Side-chain swaps in a nanobody against a general stress protein

The target is a general stress protein from Chitinophagaceae.

Target sequence: MNSWKRVEEIEDFYTLLENSATKPQIIFKDSTTCGISAHAKHRLKEGYGQLEGKVDFNYLDLLSFRPISNLIAKELKVTHQSPQIIVLKDKQVVYTSSHHAIDPAVIARHLS

Starting nanobody, numbered sequentially: EVQLLESGGGEVQPGGSLRLSCAASGFILRRNIMSWYRQAPGKQREWVSEIGLLGTTYYAESVKGRFTISRDNAKNTLYLQMSSLRAEDTAVYYCAKTSVTRSGPRPSHWGQGTLVTVKP

Backbone model:
Amino acid sequence: MNSWKRVEEIEDFYTLLENSATKPQIIFKDSTTCGISAHAKHRLKEGYGQLEGKVDFNYLDLLSFRPISNLIAKELKVTHQSPQIIVLKDKQVVYTSSHHAIDPAVIARHLS
Amino acid sequence: EVQLLESGGGEVQPGGSLRLSCAASGFILRRNIMSWYRQAPGKQREWVSEIGLLGTTYYAESVKGRFTISRDNAKNTLYLQMSSLRAEDTAVYYCAKTSVTRSGPRPSHWGQGTLVTVKP
């Protein structure tokens, strides 16, 4: 995750939307004090090789940036979950998953 | 410096139409969430319409079907097309740029406003 871009303000969200036209974007909403989020984050890290080079990672710290998380949910019309991943291609949501369903292998199948 | 300059207000008969413009400088309009508000004499400023990053438009119930928000990214300008105007639409209209604060997304920058008067 040293390559994950942080989503902290409106222009960060605008940038990842624009980037989704050329490369799929993952938004990962992480609750840093939540065990379910820690496990999801660990699974994503373990599966990084399946995803690296195929997608850009965008990280949202829910405890610090809940207002931007709520904005993302509104703009993308995706019900907020914690933890959650959202996969974007060409400004469209193509896949979401949350909690224990967050799985890099499943995500990889939606990147083609 | 962020600036918002509204224009296009004026006096109009009931049922008439006006187009308001909001010229933005100091930031890129399409990278931001933009909105229109209005304030009638003696009342609090109220939300009218919003356009999001993906171009989705939202309207207050009182103006749905009569007002249309749009933008011209090349001119860095926001518009509000108002139709079927009524006396209750009389107000100073403001455009606003939204910023995300600790308490949520909210207007952070305002224009000086443009007056719309609907007269019998």

All structures and outcomes here are computed predictions, not measurements.

The first mutant is p.Arg30Lys + p.Pro105Tyr. In CDR1, Arg30 hydrogen-bonds to target Tyr14 and pairs with Glu18, but lies near the positive Lys91. CDR3's Pro105 has no stable partner. Once these swaps are introduced, the nanobody is predicted to bind more tightly, and the mutant becomes the incumbent, the base for further swaps. Lys30 only grazes target Tyr14, while Tyr105 hydrogen-bonds to target Lys74. That bond, relief of repulsion and new contacts from binder Arg31, Tyr58 and Val100 may all contribute.

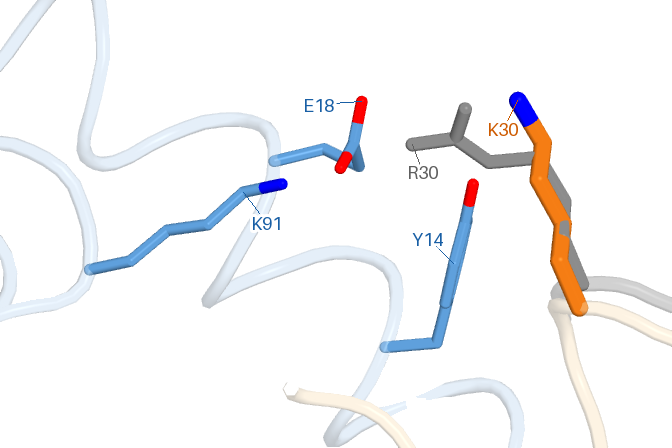
The p.Arg30Lys swap, with the old side chain gray, the new one orange, and target Tyr14, Glu18 and Lys91 blue. Only one of the repeated predictions is pictured each time, with dashes for its possible hydrogen bonds; a bond that most other predictions lack is treated as absent in the text.

In p.Arg31Met + p.Gly104Glu + p.Tyr105Arg, the outgoing Arg31 pairs with target Glu11 and rests on Tyr14, Gly104 grazes target Pro67, and Tyr105 bonds to target Lys74. The predicted binding outlook is strongly negative. Met31 keeps only the contact with target Tyr14, and Arg105 puts a positive charge beside target Lys74, probably trading attraction for repulsion.

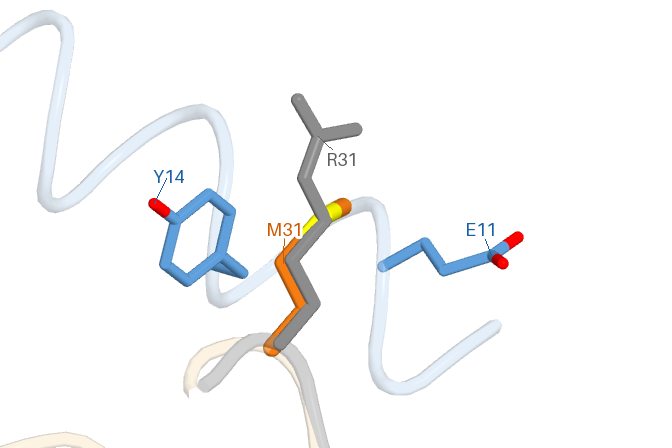
The p.Arg31Met swap beside target Glu11 and Tyr14.

Next, p.Arg31Ile + p.Leu53Lys + p.Ser103Arg changes Arg31 again, along with CDR2's Leu53, which nestles against target Ile10, Phe13 and Leu17, and Ser103, which brushes target Pro67. The modelled interaction loses much strength against the incumbent. No reliable pose emerges, plausibly because a charged lysine suits that hydrophobic helical patch poorly.

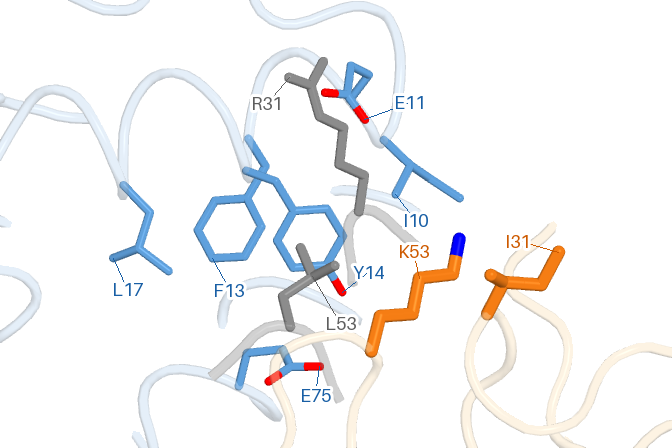
The p.Leu53Lys + p.Arg31Ile swaps with target Ile10, Glu11, Phe13, Tyr14 and Leu17.

The mutant p.Gly52His + p.Thr101Leu replaces two light contacts, Gly52 with target Glu75 and Thr101 with target Pro67 and Ile68. With both swaps in place, the nanobody is expected to be a far weaker binder. Its placement is uncertain, so no contacts explain the loss, though the larger side chains may lack room.

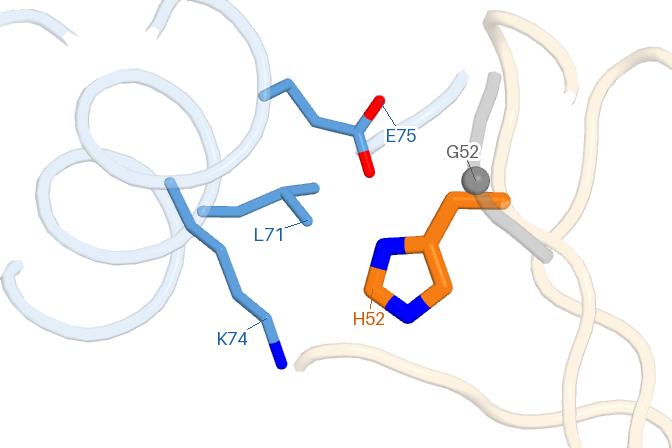
The p.Gly52His swap near target Leu71, Lys74 and Glu75.

In p.Ile33Tyr + p.Leu53Trp, both old residues touch target Ile10, and Ile33 also meets target Leu71. The computed binding outlook is strongly negative. The mutant finds no dependable pose, suggesting that two bulky rings overfill a surface suited to aliphatic side chains.

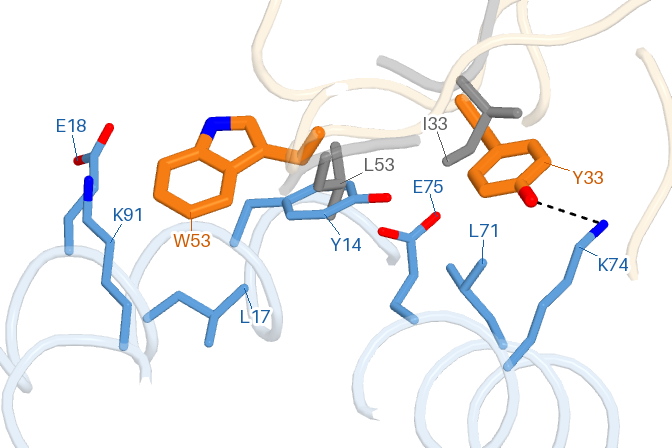
The p.Leu53Trp + p.Ile33Tyr swaps with target Tyr14, Leu17, Leu71 and Glu75.

The mutant p.Leu53Phe + p.Gly104Tyr alters the same leucine on the hydrophobic patch, plus the glycine beside target Pro67. Its predicted interaction is much weaker than the incumbent's. Yet Phe53 keeps leucine's contacts and adds target Tyr14, while Tyr104 still skims target Pro67. The contacts do not explain this result.

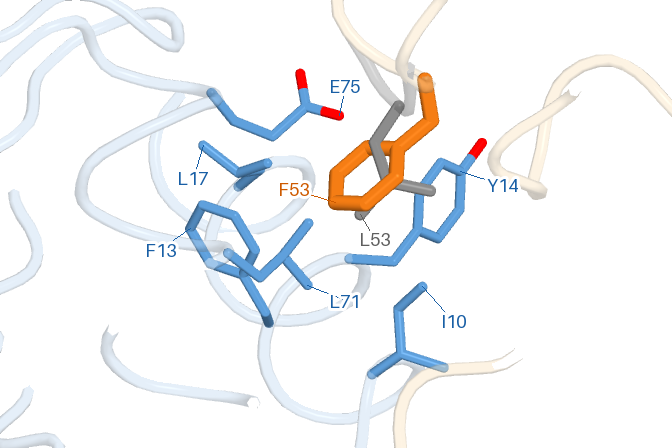
The p.Leu53Phe swap among target Ile10, Phe13, Tyr14 and Leu17.

With p.Ile33Phe + p.Thr101Val, the swaps fall on Ile33, against target Ile10 and Leu71, and the lightly engaged Thr101. Once they are introduced, predicted binding weakens. Phe33 additionally reaches target Glu75, and binder Tyr58 moves its hydrogen bond from the target's Lys74 backbone to Glu75. The ring may disturb the neighbouring fit.

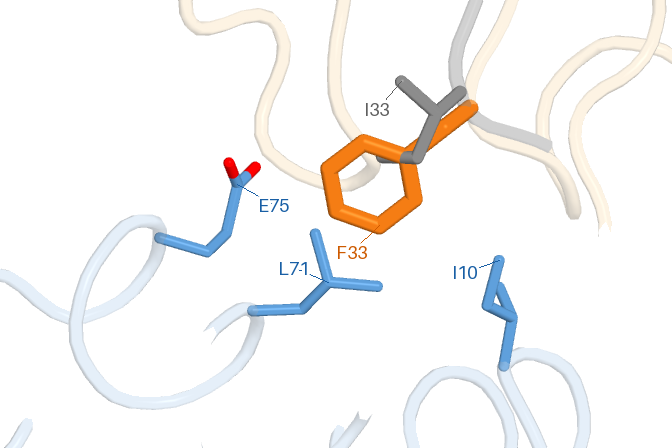
The p.Ile33Phe swap with target Ile10, Leu71 and Glu75.

The mutant p.Arg31Val + p.Tyr58Asp + p.Gly104Met revisits Arg31 and Gly104 and replaces Tyr58, which lies against target Lys74 and bonds to its backbone. The expected binding outlook is negative. Val31 touches target Glu11 and Tyr14. Asp58 forms a salt bridge with target Lys74, but binder Tyr105 loses its bond there, so the new charge pair may not repay the lost tyrosine contacts.

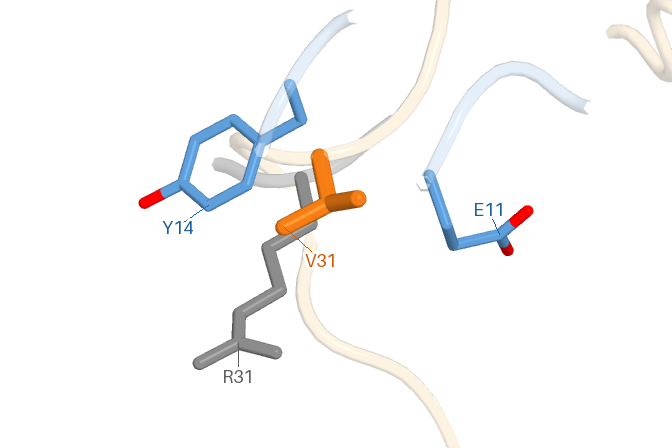
The p.Arg31Val swap beside target Glu11 and Tyr14.

In p.Arg31Ile + p.Leu54His + p.Tyr105Trp, the partners of target Glu11 and Lys74 change together with Leu54, which contacts target Leu17, Glu75 and Lys91. The computed interaction falls far below the incumbent's in strength. No trustworthy pose results, and a poor fit of the more polar histidine is only one possible cause.

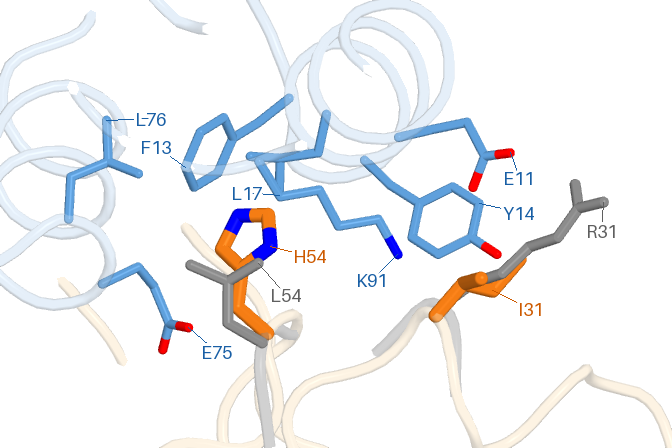
The p.Leu54His + p.Arg31Ile swaps laid onto the incumbent's pose, with target Glu11, Tyr14, Leu17, Glu75 and Lys91.

The mutant p.Leu54Phe + p.Arg102Asp + p.Gly104Leu changes that leucine again, the peripheral Gly104, and Arg102, which leans on target Phe65. With these swaps, the nanobody is predicted to bind far more weakly. It cannot be placed reliably. Position 54 may reject rings, although the charge reversal at 102 could also matter.

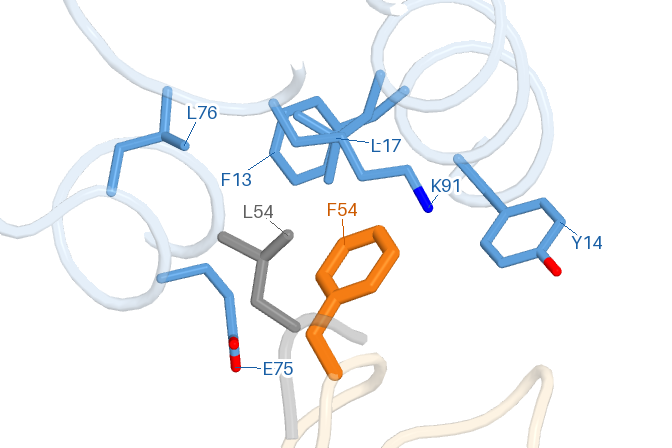
The p.Leu54Phe swap near target Leu17, Glu75, Leu76 and Lys91.

In p.Asn32Leu + p.Gly104Arg + p.Tyr105Lys, Asn32 and Gly104 start with glancing contacts to target Ile10 and Pro67 respectively, and Tyr105 with its bond to target Lys74. The modelled binding outlook is strongly negative. Leu32 has no lasting contact, binder Val100 leaves target Leu71, and Lys105 sits near target Lys74. As with Arg105, repulsion is a likely contributor.

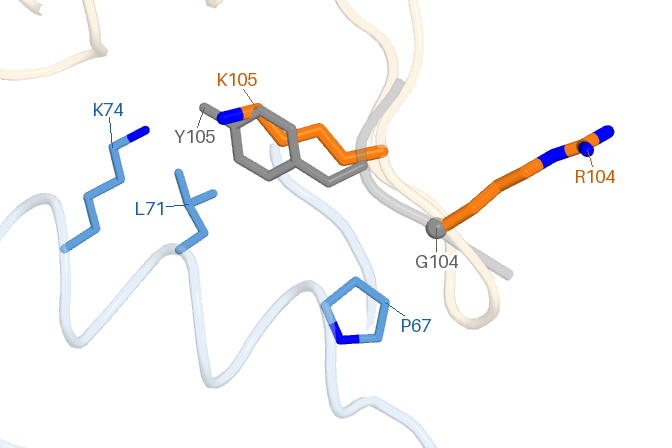
The p.Tyr105Lys + p.Gly104Arg swaps with target Pro67, Leu71 and Lys74.

The mutant p.Arg31Lys + p.Thr56Tyr + p.Ser103Tyr replaces the arginine paired with target Glu11, a threonine brushing target Lys77 and a serine brushing target Pro67. Its predicted interaction gains strength, and it becomes the incumbent. Tyr56 now lies against target Lys77, and binder Tyr58 shifts its hydrogen bond to that lysine. Lys31 keeps target Tyr14 without the salt bridge, and Tyr103 has no stable partner. The gain probably comes from engaging Lys77, and the bridge to Glu11 appears dispensable.

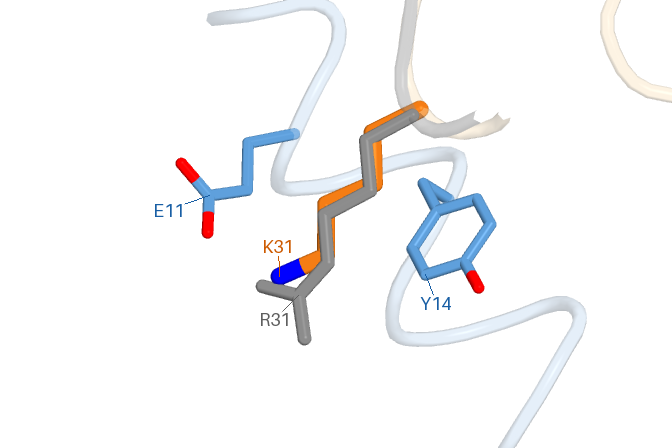
The p.Arg31Lys swap beside target Glu11 and Tyr14.

In p.Asn32Tyr + p.Ile33Val, the old Asn32 skims target Ile10, while Ile33 presses on target Ile10 and Leu71. Once both swaps are made, predicted binding is neither tighter nor weaker, so the incumbent stays. Tyr32 rests on target Ile10 and hydrogen-bonds to Glu11, but the shorter Val33 hardly reaches its partners. Gain and loss may cancel.

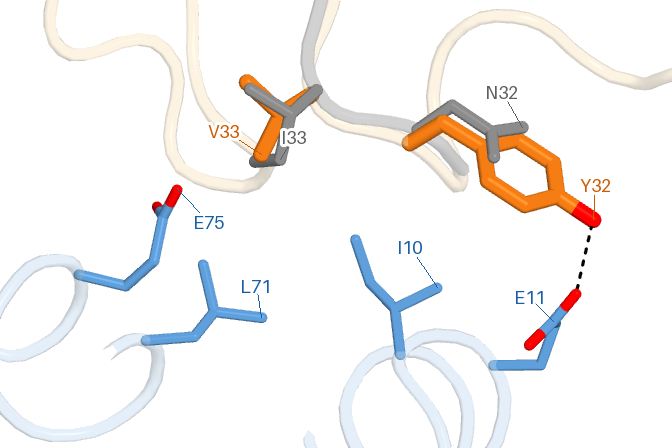
The p.Ile33Val + p.Asn32Tyr swaps with target Ile10, Glu11, Leu71 and Glu75.

The mutant p.Lys31Val + p.Val100Trp + p.Tyr103Val changes Lys31 on target Tyr14, the unengaged Tyr103, and Val100, which sits among target Ile10, Pro67, Ile68 and Leu71. The predicted binding outlook is strongly negative. Trp100 gains target Asn70 but loses Ile10 and Ile68, and binder Arg102 leaves target Ser64 and Phe65. Tryptophan is probably too large for valine's niche.

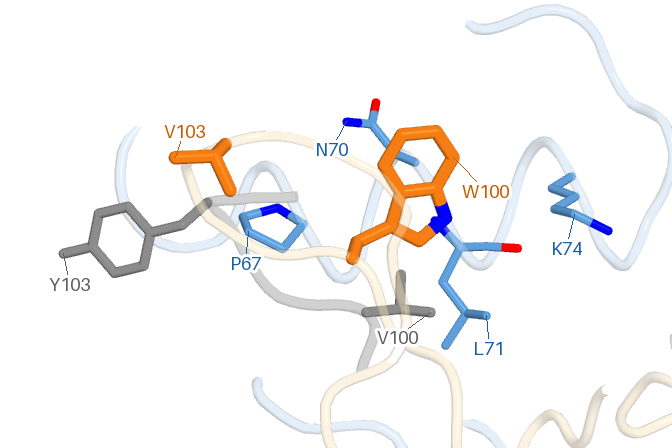
The p.Val100Trp + p.Tyr103Val swaps, with the old binder laid onto the new pose near target Pro67, Asn70, Leu71 and Lys74.

With p.Lys31Ala + p.Tyr56Gln, the side chains resting on target Tyr14 and Lys77 are exchanged. The modelled interaction loses strength against the incumbent. Ala31 still meets target Tyr14, and Gln56 bonds to the backbone of target Glu75. However, target Lys77 loses both the ring and its bond from binder Tyr58, which may explain the decline.

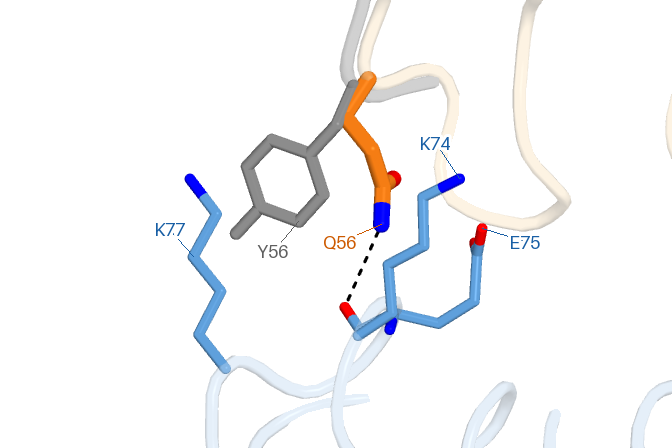
The p.Tyr56Gln swap with target Lys74, Glu75 and Lys77.

The mutant p.Leu54Tyr + p.Tyr56Ala + p.Gly104Ala alters residues touching target Leu17, Lys77 and, faintly, Pro67. Once it is made, expected binding becomes far weaker. No credible pose appears, as in every mutant with a ring at 54, though removing Tyr56 may add to the damage.

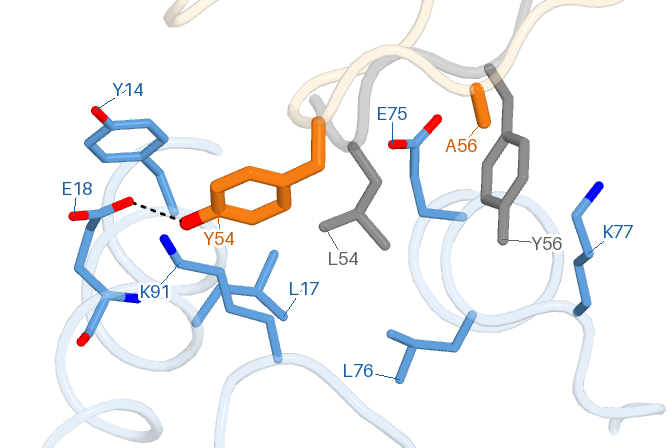
The p.Leu54Tyr + p.Tyr56Ala swaps with target Leu17, Glu75, Lys77 and Lys91.

In p.Lys30Arg + p.Ile33Val + p.Gly104Glu, Lys30 starts on target Tyr14, Ile33 on target Ile10 and Leu71, and Gly104 beside target Pro67. The computed binding outlook is neutral, and the incumbent stays. Arg30 regains its bonds to target Tyr14 and Glu18, along with its proximity to Lys91. Val33 loosens, Glu104 remains marginal, and binder Tyr105 picks up target Asn70 and Leu71. These effects may offset one another.

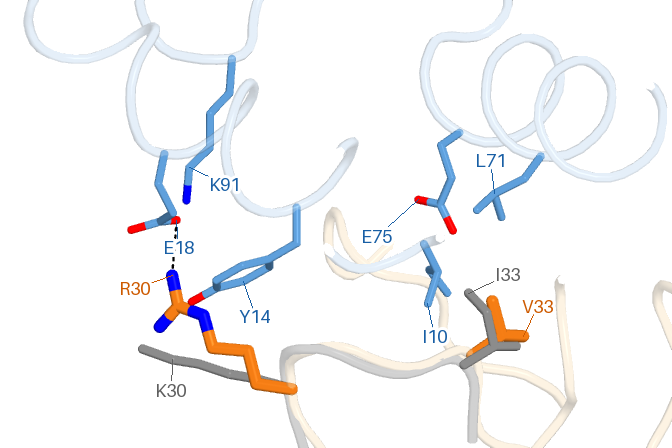
The p.Ile33Val + p.Lys30Arg swaps with target Ile10, Tyr14, Glu18, Leu71 and Lys91.

The best design overall is p.Arg30Lys + p.Arg31Lys + p.Thr56Tyr + p.Ser103Tyr + p.Pro105Tyr. Its interface is confidently modelled, and it is predicted to bind far better than the starting nanobody.

Final sequence: EVQLLESGGGEVQPGGSLRLSCAASGFILKKNIMSWYRQAPGKQREWVSEIGLLGYTYYAESVKGRFTISRDNAKNTLYLQMSSLRAEDTAVYYCAKTSVTRYGYRPSHWGQGTLVTVKP

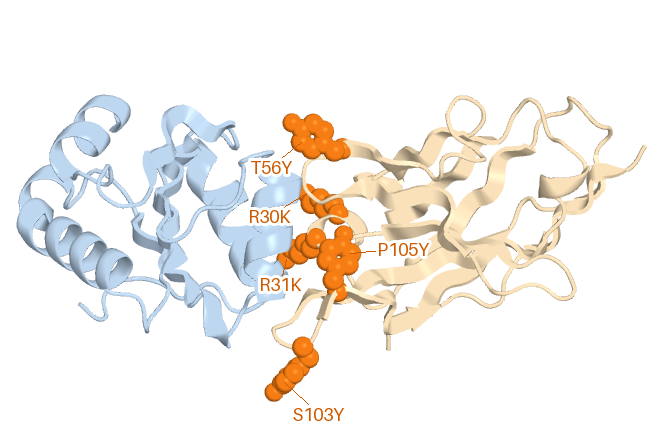
The final complex, with the target pale blue, the binder pale orange and the changed side chains as orange spheres.

Against this target, the predictions favor a core of modest aliphatic side chains: Ile33 on target Ile10 and Leu71, Leu53 and Leu54 around target Leu17 with backbone bonds to Glu75, and Val100 among target Ile10, Pro67, Ile68 and Leu71. Around that core they favor tyrosines at 56, 58 and 105, whose rings and hydroxyls suit the long, charged side chains of target Lys74 and Lys77. Support comes from Glu50 paired with target Lys74, Lys30 and Lys31 on target Tyr14, and Arg102 on target Ser64 and Phe65.

They disfavor rings at binder positions 33, 53, 54 and 100, positive charge at 53 or 105, and removal of the contacting tyrosines. Because every mutant combines swaps, each of these preferences remains an inference.